Side-chain swaps in a minibinder against a hemerythrin-like protein

The target was a hemerythrin-like domain-containing protein from Candidatus Pacearchaeota.

Target sequence: MITSVEIIKKEHIQIERELVEIEIIIDENEVNYPNLIHVFKNLFNYWDSHEEKEELLLKSLGREGAVIEKMILQHKELRGRKKVIQDAINSGNELELKITLDTDARFFIDKVRKHIAQEEELFKSLW

Starting binder sequence: MSLKDLIYEAAYYLDYIYNRVDKILKEKGYISEKDIKELLTIMKAIIKRQKFYVDDYLENNEKQ

Predicted structure:
């Protein structure tokens, strides 16, 4: 349990660094789209692995069905938001990608940060 | 997902459209027919995304 919590907390740090990198790229005067697509794809793969570990940890806690349900619903929401971004990347349509990066990508980043914050708060309550 | 978040995101899309129009006027001083067609395309794409998020919210909050 402690080792699993420490692994997930380290993954939160790495995810936050990737979110900051994405924000920096999006805010540049000339957006490097190939680089941004690369960073998003790496984040999404990393996030999928992270999500699986979180659900296993939460199920191992065994107690708070409402908390587990909330986290699972947040994961479901994030998968939908990820799909919007992924579809724009895969479309090959510059306008769709630009709209998505200027709006939906920021919504995704915000939701990931809020999810991580809630999970970090949960971990504090376990001590 | 909260309803407050959906409302905030809708406002964000409106602000995005406003800023695009404002930029055109500052740079050119007018809006051409080509600019209007592009703006309508953007609005249509945004409406589609908003409907997706609303449908997702309703599905997650209306399951019984």
């Amino acid at each position: 349990m402690i080792t699993s919590v420490e692994i997930i907390k380290k993954e939160h740090i790495q995810i936050e660094r990737e979110l900051v990198e994405i924000e920096i790229i999006i805010d540049e005067n000339e957006v490097n789209y190939p680089n941004l697509i690369h960073v998003f794809k790496n984040l999404f793969n990393y996030w999928d692995s992270h999500e699986e570990k979180e659900e296993l940890l939460l199920k191992s806690l065994g107690r708070e069905g409402a908390v587990i349900e909330k986290m699972i619903l947040q994961h479901k929401e994030l998968r939908g938001r990820k799909k919007v971004i992924q579809d724009a990347i895969n479309s090959g349509n510059e306008l769709e990608l630009k709209i998505t990066l200027d709006t939906d990508a920021r919504f995704f980043i915000d939701k990931v940060r809020k999810h991580i914050a809630q999970e970090e708060e949960l971990f504090k309550s376990l001590w | 997902m909260s309803l407050k978040d959906l409302i905030y995101e809708a406002a964000y899309y409106l602000d995005y459209i406003y800023n695009r129009v404002d930029k055109i006027l500052k740079e050119k001083g007018y809006i051409s027919e080509k600019d209007i067609k592009e703006l309508l395309t953007i609005m249509k794409a945004i409406i589609k995304r908003q409907k997706f998020y609303v449908d997702d919210y309703l599905e997650n909050n209306e399951k019984q």

All structures and binding effects described here were inferred by computation, not observed in experiments.

1. The first mutant combined Tyr16His and Arg49Gln and was a far poorer predicted binder than the starting design, which remained the baseline. On binder helix 1, Tyr16 had hydrogen-bonded to target Asp102 and rested against Thr103. On helix 2, Arg49 had formed salt bridges with target Glu96 and Asp104 and a hydrogen bond to Thr100. Shorter side chains might have missed these partners, but the mutant could not be placed reliably on the target, and neither swap could be blamed alone.

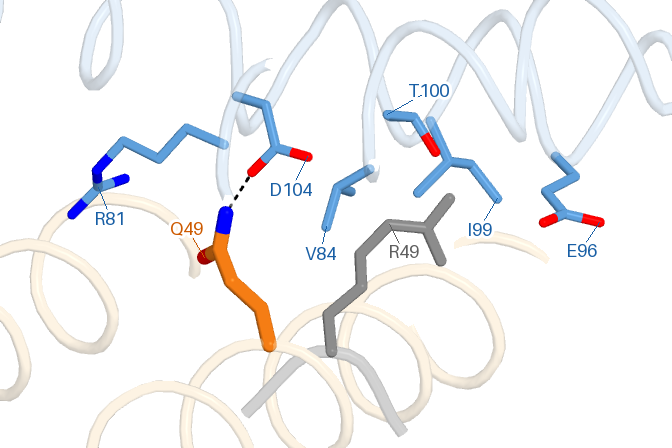
Arg49Gln near target Glu96, Thr100 and Asp104, with the old side chain in gray, the new one in orange and target residues in blue. The close-ups each come from a single predicted structure, whose polar contacts are dashed; the text counts only contacts that most of the models share.

2. With Asn60Asp and Lys63Trp, predicted affinity was essentially unchanged, and the baseline stayed. Late in binder helix 2, position 60 traded a hydrogen bond and packing with target Lys76 for a salt bridge, and binder Asp56 also paired with that lysine. Loop position 63 had no lasting contact either way. Surface charges must shed water to pair, which may be why the new bridges brought no net gain.

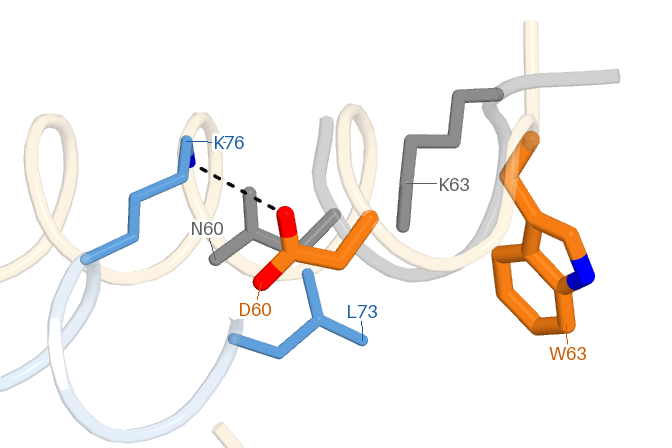
Asn60Asp and Lys63Trp, shown with target Leu73 and Lys76.

3. The mutant carrying Tyr12Gln and Ile46Leu was predicted to bind more weakly and was set aside. On binder helix 1, Tyr12 had lain against target Thr103 and Phe107, whereas glutamine reached only Phe107. On helix 2, Leu46 met target Ile99 more fully than isoleucine had, but binder Thr41 lost its contact with target Leu95. Giving up a broad aromatic face plausibly cost more than the leucine returned.

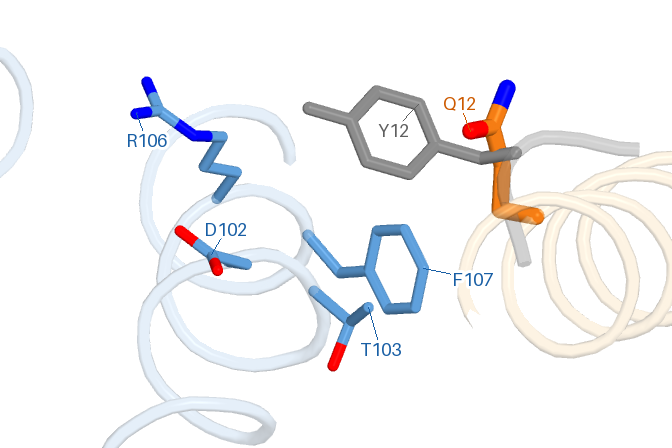
Tyr12Gln beside target Asp102, Thr103, Arg106 and Phe107.

4. Ala45Val and Glu59Asp, both on helix 2, gave a better predicted binder, which became the baseline. Binder Ala45 had only grazed target Glu96 and Ile99, and the larger valine settled against both. Position 59 gave up a faint contact with target Lys76, while binder Lys48 gained a salt bridge to target Glu96. Filling space beside a hydrophobic isoleucine seemed the likelier source of the gain, although the swaps were not tested separately.

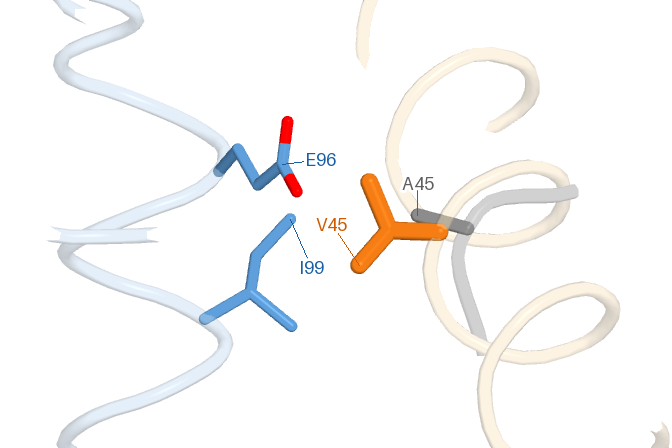
Ala45Val with target Glu96 and Ile99.

5. Tyr13Leu, Arg49Phe, Tyr53Trp and Lys63Asp together made predicted affinity much lower and were discarded. Binder Tyr13 on helix 1 and Tyr53 on helix 2 had hydrogen-bonded to target Asp104, and binder Arg49 had paired with its charge. Their replacements still touched the target but offered none of these polar bonds, and position 63 stayed out of contact. Covering a carboxylate while removing its partners is generally costly and may have been so here.

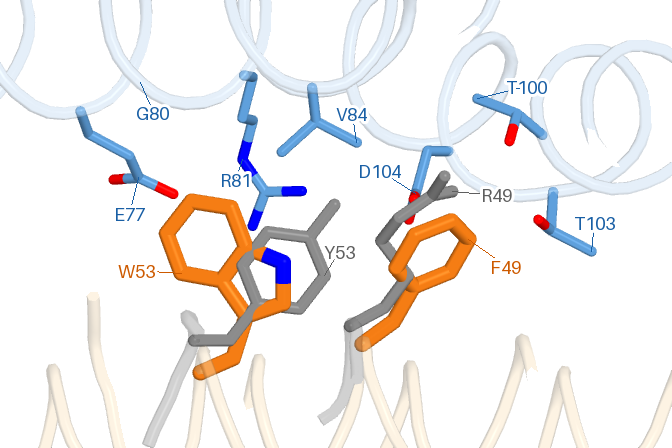
Arg49Phe and Tyr53Trp among target Gly80, Arg81, Val84, Thr100 and Asp104.

6. A mutant with Glu9Ala, Ile42Trp, Val45Trp and Phe52Gly was predicted to bind far more weakly than the baseline. Glu9, on binder helix 1, had formed a salt bridge with target Arg81. On helix 2, Ile42 and Val45 had met target Ile99, and binder Phe52 had covered target Gly80 and Val84. No dependable arrangement of the complex emerged, so crowding by the tryptophans and the loss of a charge pair and a ring remained only possible causes.

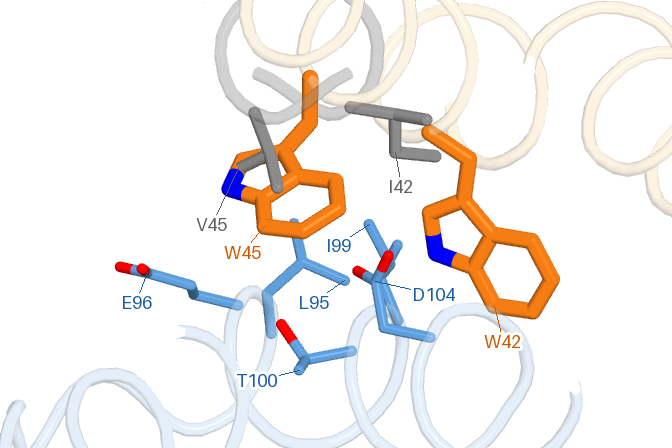
Val45Trp and Ile42Trp near target Leu95, Glu96, Ile99 and Thr100.

7. Tyr53Asp and Asp56Phe produced a far poorer predicted binder, leaving the baseline in place. Binder Phe56, on helix 2, reached target Glu77, where aspartate had made no lasting contact. Binder Asp53, however, lost the tyrosine's hydrogen bond to target Asp104 and no longer engaged the target. A short, negative side chain probably suited that acidic neighbor poorly, though the result could not separate the two swaps.

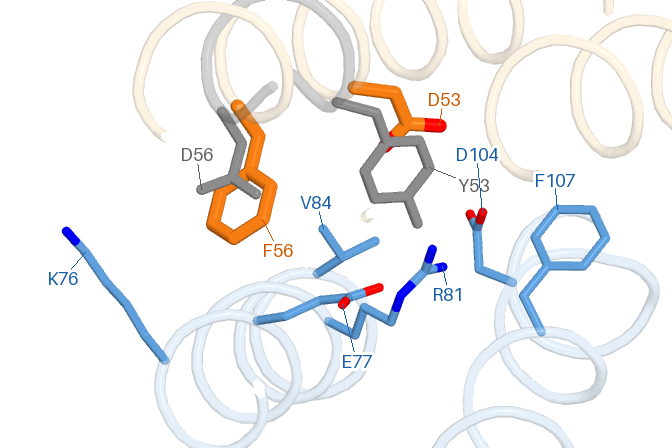
Tyr53Asp and Asp56Phe with target Lys76, Glu77, Arg81 and Asp104.

8. The combination of Ser2Thr, Leu14Ile, Arg49Ala and Asp56Phe was predicted to bind more tightly and became the baseline, retaining Val45 and Asp59. Binder positions 2 and 14 made no lasting target contact. Binder Ala49 surrendered the arginine's salt bridges to target Glu96 and Asp104, but binder Lys44 now paired with Glu96, and binder Tyr13 and Tyr53 still bonded to Asp104. With Tyr53 present this time, binder Phe56 spread across target Leu73, Lys76 and Glu77. Long charged side chains have hydrocarbon stems that can support a ring, so this packing plausibly helped, although no swap was isolated.

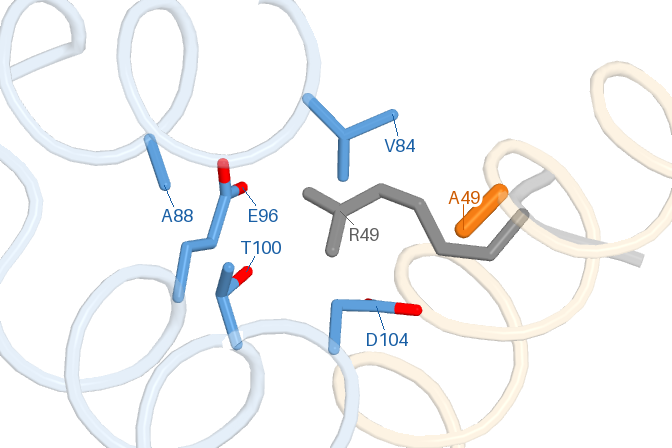
Arg49Ala with target Val84, Glu96, Thr100 and Asp104.

9. Predicted affinity was lower with Phe52Pro and Tyr53Leu, and neither was kept. Binder position 52 lost its contact with target Gly80. Binder Leu53 still touched target Arg81 but no longer reached Val84 or Asp104, and it had no hydroxyl for a hydrogen bond. Proline, which lacks a backbone amide hydrogen, may also have disturbed helix 2.

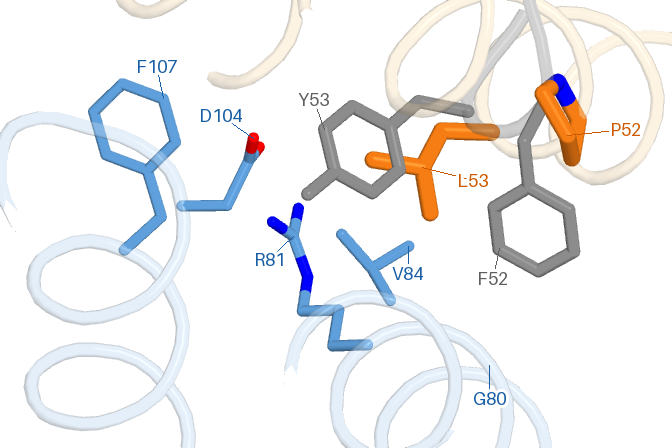
Tyr53Leu and Phe52Pro beside target Gly80, Arg81, Val84 and Asp104.

10. The Tyr16Gln and Tyr53Glu mutant was a much poorer predicted binder than the baseline. Each binder tyrosine had combined packing with a hydrogen bond, Tyr16 to target Asp102 and Tyr53 to target Asp104. Both rings were now gone, and the glutamate may have been repelled by Asp104. The modelled complex was too uncertain to show what the new side chains did.

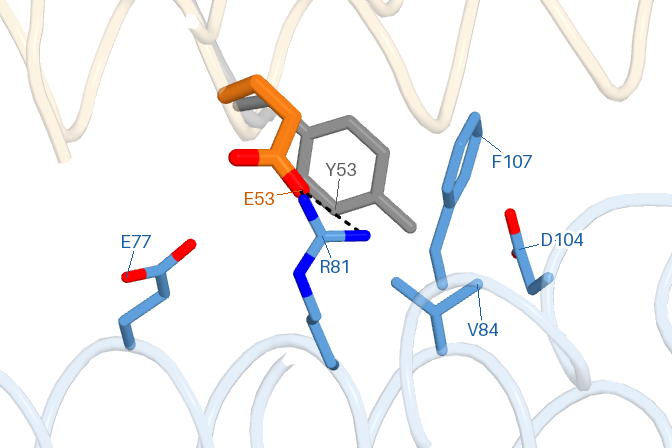
Tyr53Glu with target Arg81, Val84, Asp104 and Phe107.

11. Asp5Glu with Phe52Lys made predicted affinity far lower, so the baseline held. On binder helix 1, Glu5 kept the salt bridge to target Lys111 but lost the packing against it, and stayed near the like charge of target Glu77. Binder Lys52 left target Gly80 for a salt bridge with Asp87, while binder Lys44 lost its bridge to target Glu96. Glycine leaves a flat patch on a helix, and a new charge pair may have been a poor substitute for a ring lying there.

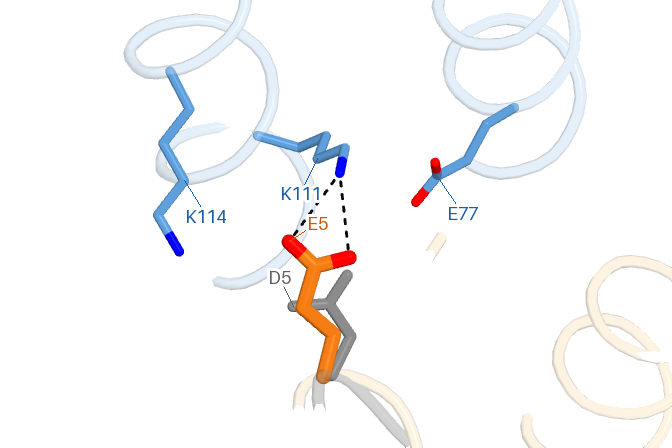
Asp5Glu near target Glu77, Lys111 and Lys114.

12. A mutant bearing Met1Gly, Tyr13Glu, Tyr16His and Phe56Met was predicted to bind much more weakly and was dropped. Binder Gly1 kept only the backbone hydrogen bond to target Glu77. Binder Glu13 put a negative charge beside target Asp104 in place of a hydrogen bond, and binder His16 touched target Asp102 without bonding to it. Binder Met56 lay on target Glu77 and Gly80, leaving Leu73 and Lys76. Repulsion and lost contacts probably acted together.

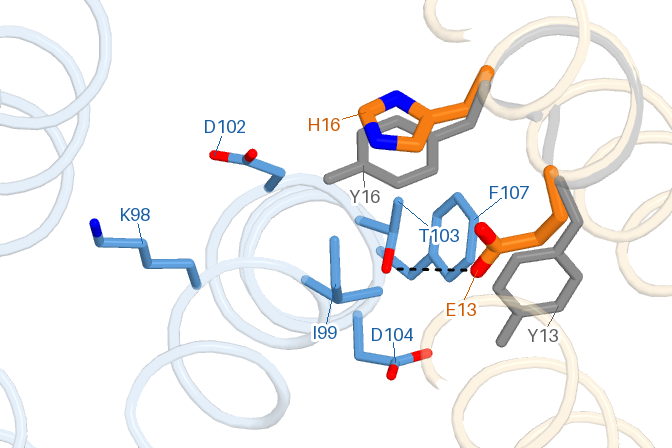
Tyr13Glu and Tyr16His with target Asp102, Thr103, Asp104 and Phe107.

13. Val45Asn and Phe56Trp yielded a far poorer predicted binder than the baseline. Binder Asn45 still met target Glu96 and Ile99, but it brought a polar amide to a hydrophobic contact. Binder Trp56 touched target Lys76 and Glu77, yet both it and binder Asn60 lost target Leu73. The larger ring may have fitted less well, though these modest contact changes only partly explained so large a drop.

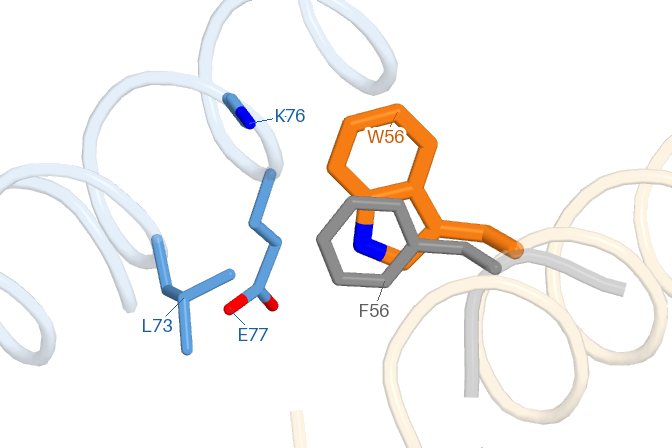
Phe56Trp beside target Leu73, Lys76 and Glu77.

14. With Met1Ile and Phe52Tyr, the binder was predicted to bind more weakly, and the baseline was retained. At the binder's N-terminus, Ile1 preserved methionine's contacts with target Glu77. Binder Tyr52 reached beyond target Gly80 to Lys83 and Val84, but packing was lost between binder Asp5, Tyr53 and Asn60 and target Lys111, Arg81 and Leu73, respectively. The local gain may have come at the expense of the wider fit.

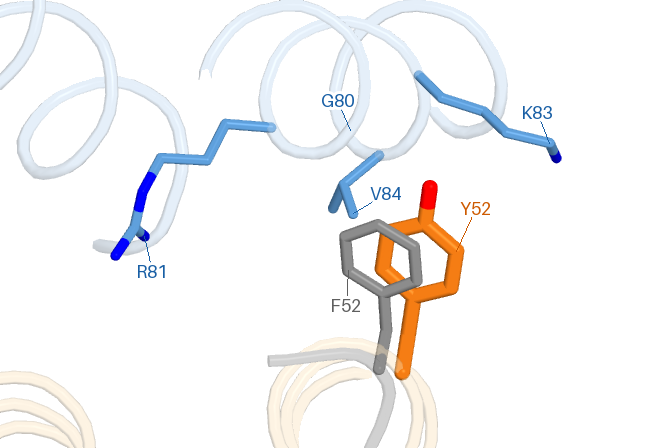
Phe52Tyr with target Gly80, Arg81, Lys83 and Val84.

15. Tyr16Asp and Tyr53Phe left predicted affinity much lower than the baseline's. Binder Asp16 lost target Asp102 and Thr103 and merely brushed Ile99, although binder Arg20 picked up a salt bridge to Asp102. Binder Phe53 lay against target Gly80, Arg81 and Val84 but could not hydrogen-bond to Asp104. The tyrosine hydroxyl may therefore have mattered, but the swap at position 16 prevented a clean test.

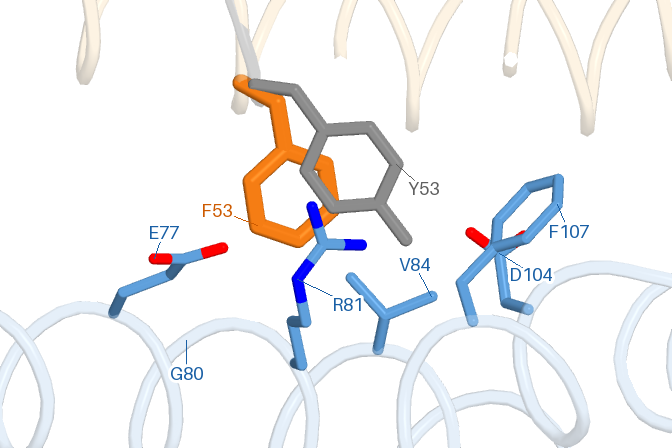
Tyr53Phe among target Gly80, Arg81, Val84 and Asp104.

16. The Tyr12Val and Tyr13Arg mutant was predicted to bind far more weakly and was not carried forward. Both binder positions still touched target Phe107, but both lost Thr103. Valine also lacked the hydrogen bond that binder Tyr12 had made to the backbone of target Asp102. Binder Arg13 formed a salt bridge with target Asp104, which apparently could not make up for the missing rings.

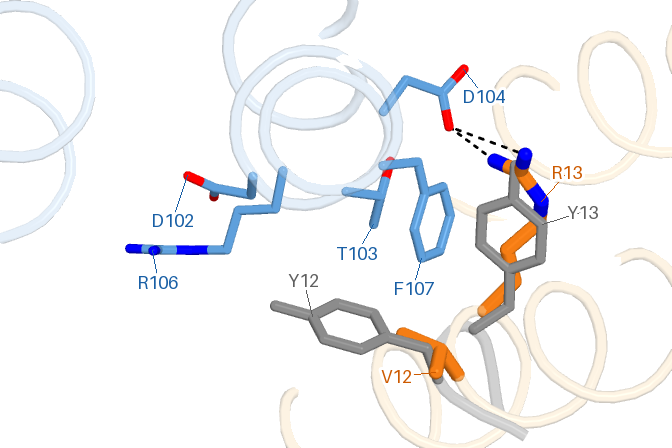
Tyr13Arg and Tyr12Val with target Asp102, Thr103, Asp104 and Phe107.

17. Lys44Trp and Tyr53Val made a much poorer predicted binder, and the baseline stood. On binder helix 2, Trp44 found no lasting partner, though binder Lys48 took over the salt bridge to target Glu96. Binder Val53 only skimmed target Arg81 and lost Val84 and Asp104. Since the bridge was replaced, the short valine was the likelier cause.

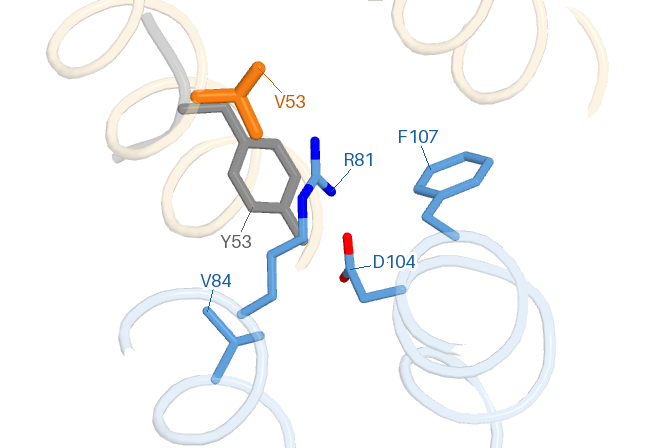
Tyr53Val near target Arg81, Val84, Asp104 and Phe107.

18. After Ala49Gly and Phe56Pro, predicted affinity was far lower, and both swaps were rejected. Binder Gly49, like alanine, made only glancing contact with target Val84 and Asp104. Binder Pro56 scarcely reached target Lys76 and lost Leu73 and Glu77. Glycine and proline both tend to destabilize helices, so a weakened helix 2 may have compounded the lost packing.

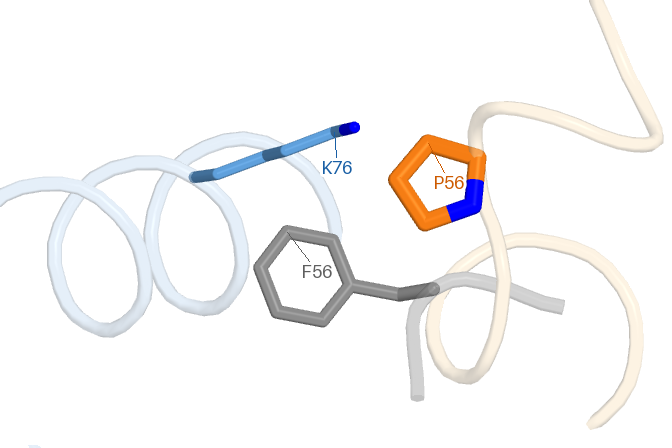
Phe56Pro beside target Lys76, with the old binder superimposed on the new pose.

The best design overall was mutant 8, a far better predicted binder than the start, with a confidently modelled interface. It carried Ala45Val and Glu59Asp from mutant 4, plus Ser2Thr, Leu14Ile, Arg49Ala and Asp56Phe.

Final binder sequence: MTLKDLIYEAAYYIDYIYNRVDKILKEKGYISEKDIKELLTIMKVIIKAQKFYVDFYLDNNEKQ

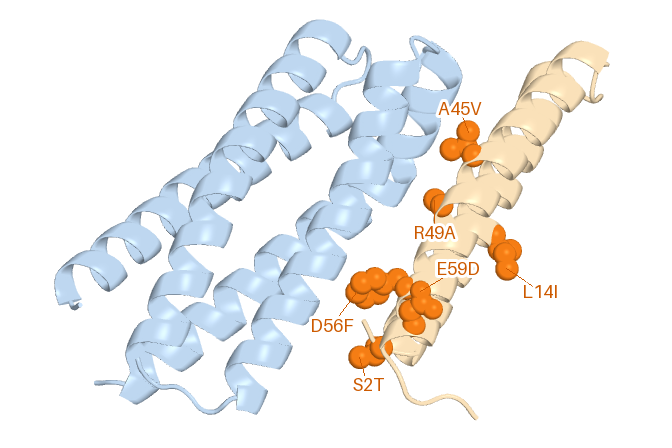
The whole final complex, with the target in pale blue, the binder in pale orange and side chains that differ from the start as orange spheres.

Against this target, the predictions favored a core of binder tyrosines that both packed and donated hydrogen bonds. Tyr12, Tyr13 and Tyr16 covered the target surface formed by Asp102, Thr103, Asp104 and Phe107, while binder Tyr53 lay on target Arg81 and Val84 and bonded to Asp104. Every mutant lacking one of these tyrosines was a poorer predicted binder, although each also carried other swaps.

Along helix 2, the predictions favored nonpolar side chains of fitting size: Ile42 and Val45 against target Ile99, Phe52 over target Gly80, and Phe56 across target Leu73, Lys76 and Glu77. Alanine sufficed at position 49 in that setting. Binder Asp5, Glu9 and Lys44 supplied charges complementary to target Lys111, Arg81 and Glu96, respectively.

The predictions disfavored designs that put acidic side chains near target Asp102 or Asp104, stripped those aspartates of hydrogen-bond partners, or traded an aromatic ring for a salt bridge. They also went against designs with tryptophan at the interface, or with glycine or proline in helix 2.